# Exploring a nanobody interface with ribonuclease VapC

The surface this binder covers on the bacterial ribonuclease VapC is made of helices and their adjoining loops, with nonpolar side chains lying among charged ones. The binder is a 113-residue nanobody, and numbering runs sequentially along each chain instead of following an antibody scheme.

Target sequence: MRVFLDTNVLVAAFATRGLCADVLRDVLAEHELVVGEVVLAELGRALTRRLRLPETAVEEILEFLREHEVVPKPKEPASLPVRDLADRWILASALAARANVLITGDRDLLDIAAPAPLRILDPRAFWELARRRR

Starting nanobody: QVQLVESGGGLVQPGRSLRLSCAASGYPLVIENLAWYRQAPGKQRELVASITIGLDTDYADSVKGRFTISRDNGKNTVYLQMNSLKPEDTAVYYCNVIGTDYWGQGTQVTVSS

Predicted starting complex, target first:
């Protein structure tokens, strides 16, 4: 599957060795990671400011992610009824990437999963699907 | 499948140096926190050194000031520089991806006159 991870899933994957890290490992091993320029920009700021990683470490992480398919920022945010403008850009980016799955912990995005044109799953729901295949 | 391969072990005299390498294949180390462990005969495996994604390092008290862990994400490799080796450093050394069951096969280090 083509899997798009939102910014906070990636931040959590690098901040801890928990569920989000396991999801990232599974996506890299079994699926096709697709990323958006919107996500990379947000991730770079979060790794620097929230996690306080050295600039060299941030650059290496972003360089690694850029080895995957990267979609440019869409011209318009998604039109679906999402309260937070930032979430509309994440959704638009996942759609532009032709992702099969958007993985997010954001409740605003999860609440619109039924009308959305792609699957929107939280990390636990995705991980439980991965476990059943194994 | 993740494979971790240690190298650089050997037989050396006390006071000498060795540099261990652990290379990963089929898996990006850049996204992981990494560790070196060692196991001497008849002893439990012990943590020697760790390095985070953010390059923070930690060391067992018995090796502080003598050993240095480092990583080269471009070569997908973690290193352990071991200086001023002592007979009590004799062990099989393993690299590990912290939080996983991914281990190397180990490399033997023997410090003996």
């Amino acid at each position: 599957m083509r899997v798009f991870l939102d910014t906070n899933v990636l931040v959590a994957a690098f901040a801890t060795r928990g569920l989000c890290a396991d999801v990232l490992r599974d996506v890299l091993a079994e699926h096709e990671l697709v990323v958006g320029e919107v996500v990379l920009a947000e991730l770079g700021r979060a790794l620097t400011r929230r996690l306080r990683l050295p600039e060299t470490a941030v650059e290496e992480i972003l360089e690694f992610l850029r080895e995957h398919e990267v979609v440019p920022k869409p011209k318009e945010p998604a039109s679906l009824p999402v309260r937070d403008l930032a979430d509309r850009w994440i959704l638009a980016s996942a759609l532009a990437a032709r992702a099969n799955v958007l993985i997010t912990g954001d409740r605003d995005l999860l609440d619109i999963a039924a009308p959305a044109p792609l699957r929107i799953l939280d990390p636990r729901a995705f991980w439980e699907l991965a476990r059943r295949r194994r | 499948q993740v494979q971790l391969v240690e190298s650089g072990g050997g037989l050396v005299q006390p006071g000498r140096s060795l540099r261990l390498s652990c290379a990963a294949s089929g898996y990006p180390l850049v996204i992981e926190n990494l560790a070196w462990y060692r196991q001497a005969p008849g002893k439990q495996r012990e943590l020697v050194a760790s390095i985070t994604i953010g390059l923070d390092t930690d060391y067992a008290d018995s090796v502080k000031g003598r050993f240095t862990i480092s990583r080269d994400n471009g070569k997908n490799t973690v290193y352990l520089q071991m200086n001023s080796l002592k007979p009590e450093d004799t062990a099989v050394y393993y690299c590990n991806v912290i939080g996983t069951d991914y281990w190397g096969q180990g490399t033997q280090v023997t410090v003996s006159s």

Every structure and outcome here is a computed prediction, and none comes from an experiment. Each step changes the nanobody and is compared with the working design, meaning the best one so far.

## 1. Y27T

In the nanobody's first binding loop, CDR1, Y27 hydrogen-bonds to the target's R25. With threonine there, the design is predicted to bind more weakly, so the starting sequence stays. T27 only grazes R25, probably because its hydroxyl sits on too short a side chain to make the same bond.

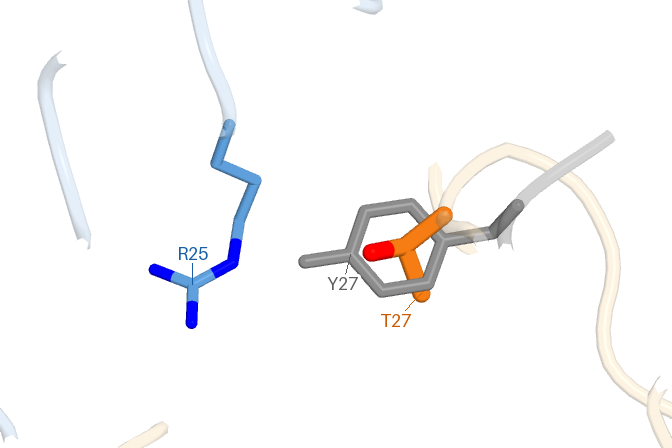
Y27T beside target R25, with the old side chain in gray, the new one in orange and the target in blue. Each close-up shows one of several predicted models, with close polar atoms joined by dashes; the text counts only contacts that most of the models share.

## 2. Y27F/N33Y

This step removes the hydroxyl from Y27, the partner of target R25, and enlarges CDR1's N33, which only brushes target R17. The pair is predicted to bind more tightly and becomes the working design.

F27 has no consistent target contact. Y33 lies against R17 and hydrogen-bonds to the backbone of target F14 and A15, while the nanobody's I31 gains a backbone hydrogen bond to R17. These bonds plausibly outweigh the one lost, though neither change is tested alone.

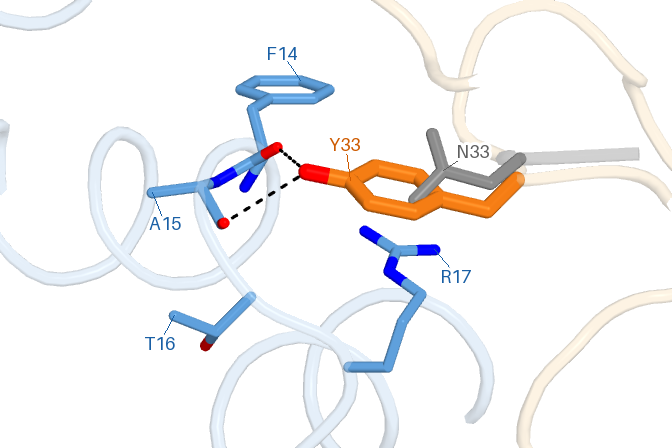
N33Y with target F14, A15, T16 and R17.

## 3. Y33V

Valine replaces the tyrosine that rests on target R17 and bonds to the F14 and A15 backbone. Predicted binding is much weaker, and the nanobody cannot be placed with confidence. Valine has neither a ring nor a hydroxyl, which suggests that tyrosine's reach and hydrogen bonding help anchor the working design.

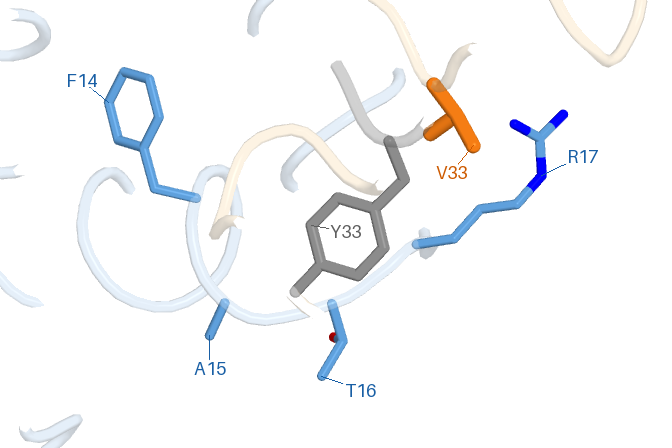
Y33V with target F14, A15, T16 and R17.

## 4. T100Q

T100, in CDR3, sits against target R25. The glutamine variant is predicted to bind far more weakly. Q100 hardly meets R25, and although the nanobody's L55 gains contact with target A57, its V30 loses target E60 and its I31 loses target R17 and L24. The longer side chain seems to disturb the fit well beyond its own position.

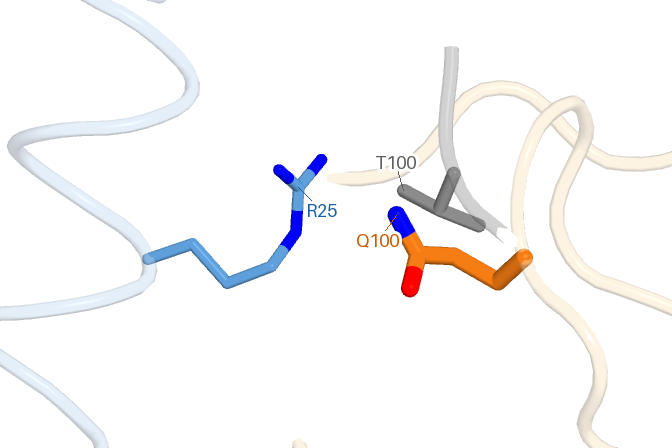
T100Q beside target R25.

## 5. G54N

CDR2's G54 skims the target's L53, P54 and A57. Asparagine here is predicted to bind much more weakly, and no reliable complex emerges. Glycine may be needed because there is little room, or because the loop takes a backbone shape that other residues resist.

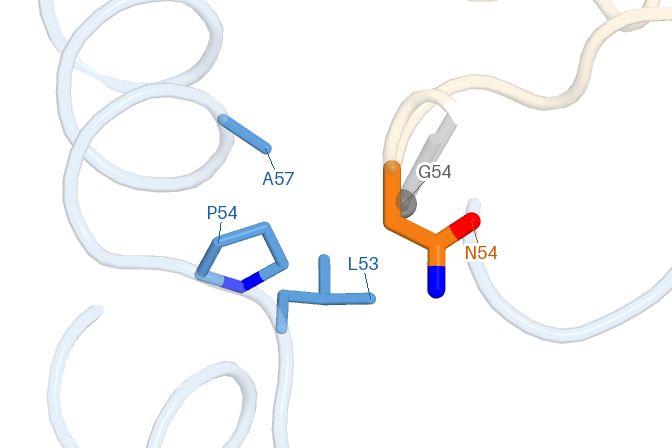
G54N near target L53, P54 and A57.

## 6. Y33Q/I98E

Y33 holds the target's F14 and A15 backbone and R17, while CDR3's I98 lightly touches target R17 and R25. With both replaced, the design is predicted to bind far more weakly and has no dependable placement. A glutamate near two arginines looks attractive, but it does not offset whatever is lost here. The tyrosine is a likely cause, although the two effects cannot be separated.

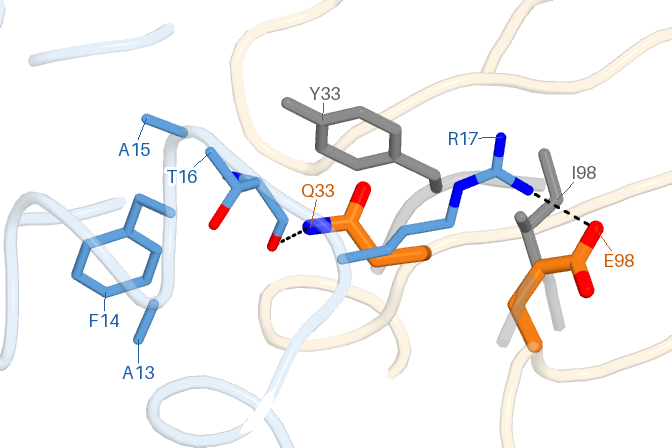
Y33Q/I98E with target A13, F14, A15, T16 and R17.

## 7. Y33L/I53V

Leucine replaces Y33, with its contacts to target F14, A15 and R17, and valine shortens CDR2's I53, which rests on target F14 and I61. Much weaker binding is predicted.

The nanobody shifts. L33 lies against target R17 and A21, and V53 keeps both neighbors while adding a backbone-to-backbone hydrogen bond with F14. The nanobody's S50 and T52 also find partners, but its I31 loses target R17 and L24, and its E32 loses a salt bridge to R17. The new contacts apparently do not make up for the old arrangement.

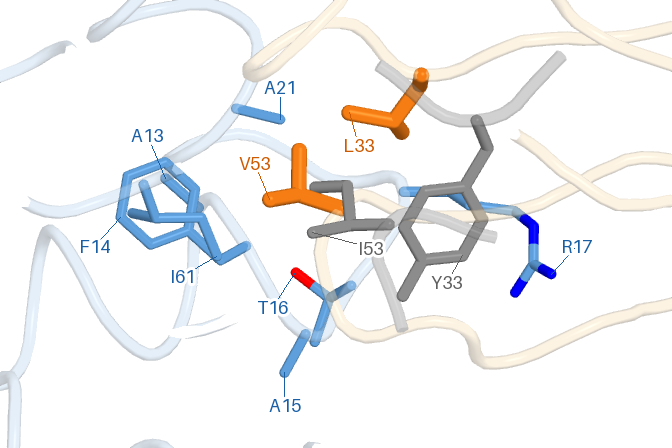
Y33L/I53V with target residues including F14, A15, R17, A21 and I61.

## 8. I98L

I98 makes only glancing contact with target R17 and R25. Its isomer leucine is predicted to bind much more weakly. L98 still brushes R17, and so small a difference in contacts does not explain the drop. Isoleucine's branching may help shape CDR3.

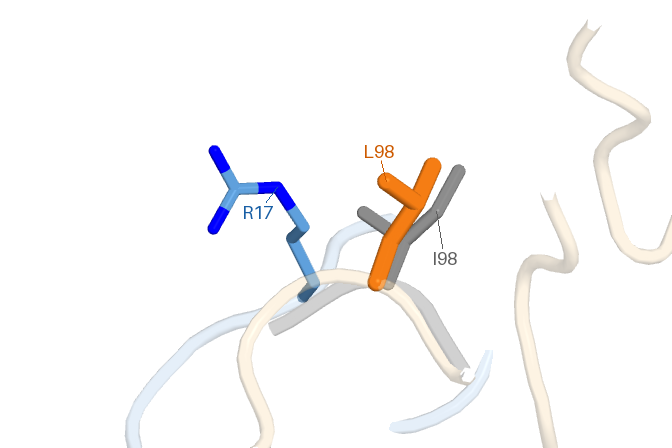
I98L beside target R17.

## 9. G54P

Proline takes the place of G54, close to the target's L53, P54 and A57. The prediction is for far weaker binding, with no trustworthy arrangement of the two proteins. Proline adds bulk and restricts the backbone, so either explanation offered for asparagine could apply.

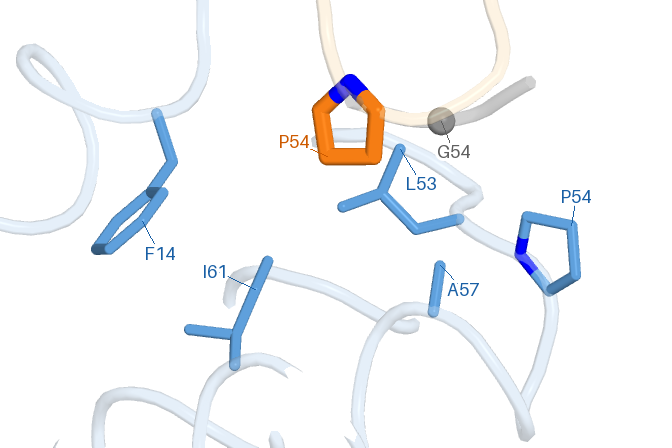
G54P with target F14, L53, P54, A57 and I61.

## 10. I31M/G54E

I31 nestles against target F14, L24 and F64, and its backbone bonds to R17. G54 skims target L53, P54 and A57. The double variant is predicted to bind much more weakly, and its position is uncertain. Given the earlier results at G54, glutamate could account for this alone, so we learn little about methionine.

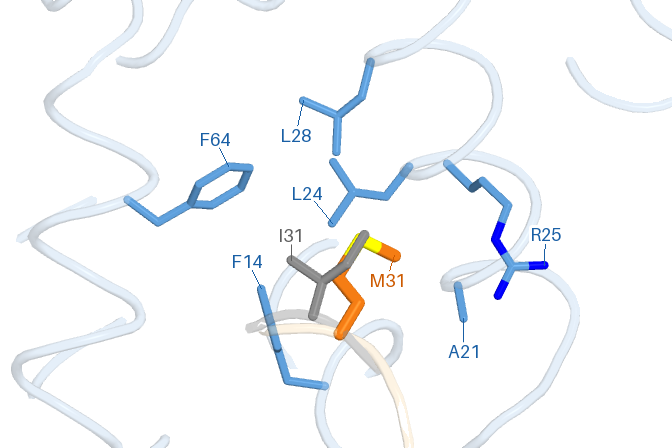
I31M with target F14, A21, L24, R25, L28 and F64.

## 11. P28F/V97I

CDR1's P28 lies against target F64, and CDR3's V97 just reaches target R25. Enlarging both gives far weaker predicted binding and no convincing complex. Phenylalanine may crowd the interface or remove proline's constraint on the loop, but the added bulk at nanobody position 97 could also contribute.

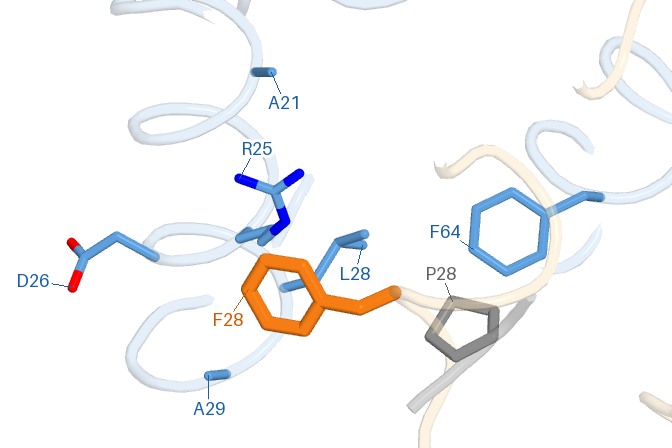
P28F, laid onto the earlier design's pose, with target residues including R25, L28 and F64.

## 12. I31W/I98V

Tryptophan replaces I31 among target F14, L24 and F64, while valine trims I98 at the fringe of target R17 and R25. This combination is predicted to bind much more weakly, leaving the nanobody without a well-defined location. Tryptophan may be too large for the site, but position 98 is sensitive on its own, so either change could be responsible.

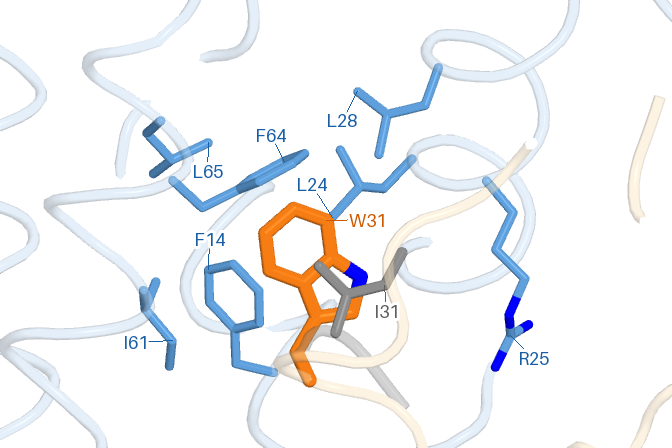
I31W with target residues including F14, L24, L28, I61 and F64.

## 13. V30L

V30, in CDR1, touches target E60, I61 and F64. With leucine, the nanobody is predicted to bind more weakly. L30 keeps I61 and F64 but loses E60, and the nanobody's I53 loses I61. The extra length probably pushes these closely fitted surfaces out of register.

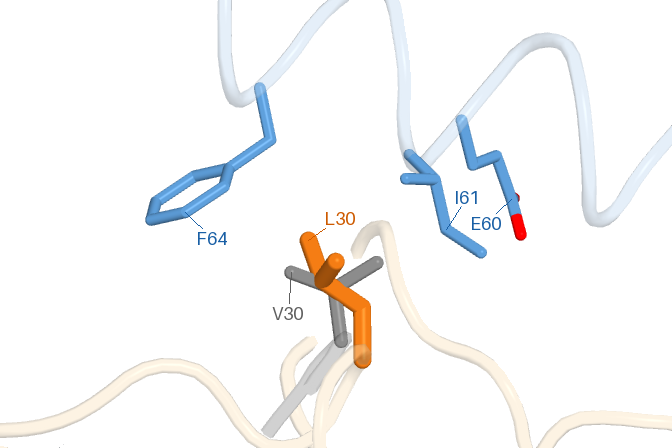
V30L with target E60, I61 and F64.

## 14. P28E

Glutamate replaces the proline that rests on target F64. Weaker binding is predicted. E28 still touches F64, so the contacts give no clear cause. A flexible, charged side chain may suit an aromatic neighbor less well than proline's nonpolar ring does.

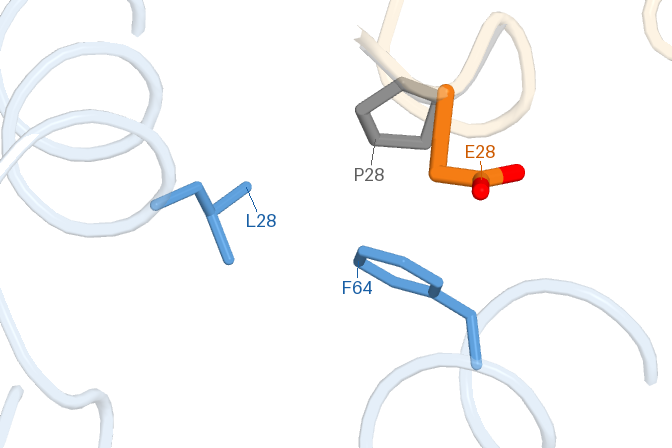
P28E with target L28 and F64.

## 15. I53L

The nanobody's I53 spans target F14 and I61. The leucine version is predicted to bind more weakly. It keeps F14 but loses I61, which suggests that branching next to the backbone, as in isoleucine, helps a side chain meet both.

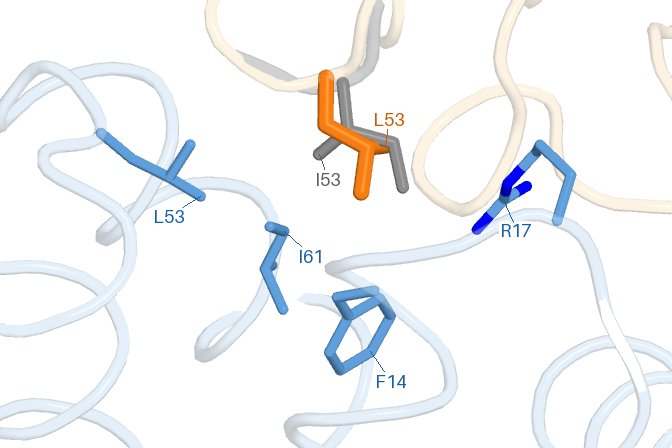
I53L with target F14, R17, L53 and I61.

## 16. P28S

Here the small, polar serine stands in for P28 against target F64. Predicted binding weakens. S28 retains that contact, but the nanobody's V30 loses target E60. Together with the glutamate result, this hints that proline supplies both nonpolar surface and a useful stiffness to CDR1.

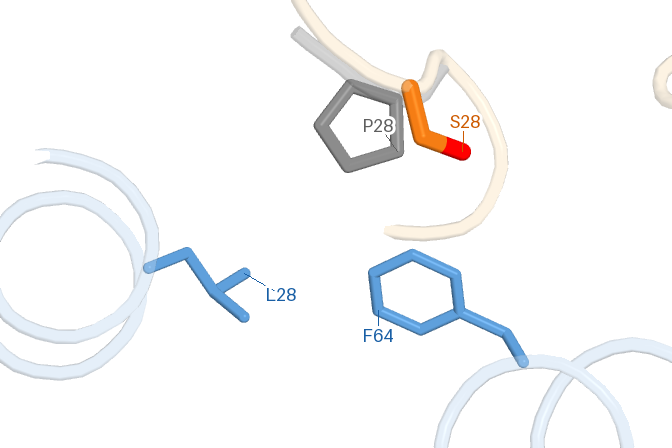
P28S with target L28 and F64.

## 17. I53V

Valine removes one carbon from I53, which contacts target F14 and I61. The variant is predicted to bind more tightly and becomes the working design. V53 keeps both partners, so the contacts alone do not explain the gain. It may fit more easily while preserving the branching that leucine lacks. This result also points to Y33L as the likelier source of the loss in step 7.

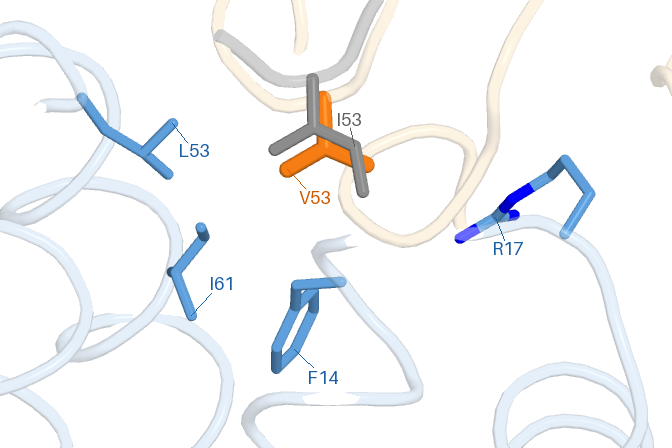
I53V with target F14, R17, L53 and I61.

## 18. P28T/Y33N

Threonine replaces P28 beside target F64, and asparagine returns in place of Y33, the partner of target F14, A15 and R17. The design is predicted to bind far more weakly.

The nanobody moves. T28 still meets F64, N33 bonds to the backbone of target T16, and the nanobody's S50 and T52 engage R17 and T16 respectively. Meanwhile its V30 loses F64 and its I31 loses target R17 and L24. Both changes may contribute, since each position is sensitive alone.

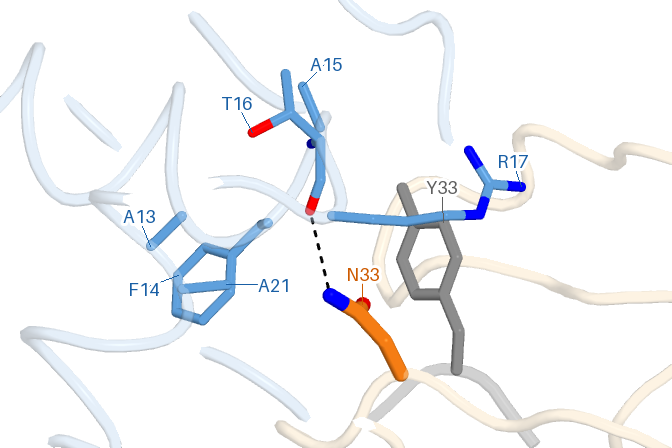
Y33N with target A13, F14, A15, T16, R17 and A21.

## What this target wants from a binder

The best design overall comes from step 17 and carries Y27F/N33Y/I53V. It is predicted to bind much more tightly than the starting nanobody, with a confidently modelled interface.

Final nanobody: QVQLVESGGGLVQPGRSLRLSCAASGFPLVIEYLAWYRQAPGKQRELVASITVGLDTDYADSVKGRFTISRDNGKNTVYLQMNSLKPEDTAVYYCNVIGTDYWGQGTQVTVSS

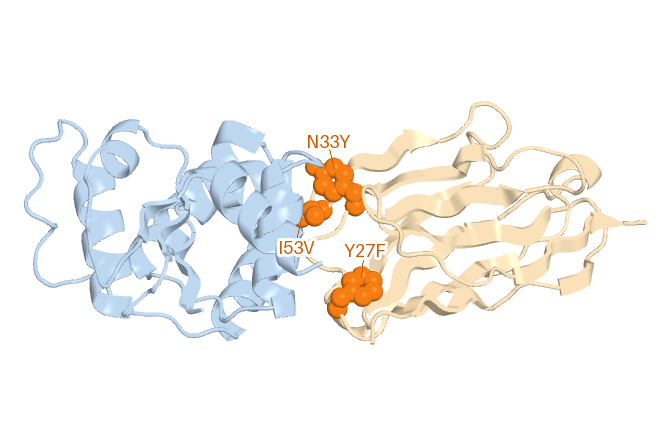
The final complex, with the target in pale blue, the nanobody in pale orange and side chains that differ from the start as orange spheres.

The predictions favor compact nonpolar side chains over the target's F14, L24, L28, I61 and F64. The nanobody's P28, V30, I31 and V53 cover this patch, with its L55 against target A57 nearby.

At the polar edge, they favor tyrosine at nanobody position 33, lying on target R17 and bonding to the F14 and A15 backbone. The nanobody's E32 forms salt bridges with R17 and R25, its T100 and Y102 lie against R25, and its N73 hydrogen-bonds to target E60. Of those four nanobody residues, only T100 is tested by substitution.

The predictions argue against replacing the nanobody's P28, Y33 or G54, lengthening V30 or T100, or using leucine at positions 53 and 98. They also caution against treating light contact as freedom to change, since G54 and I98 scarcely meet the target, yet every variant that alters them is predicted to bind much more weakly.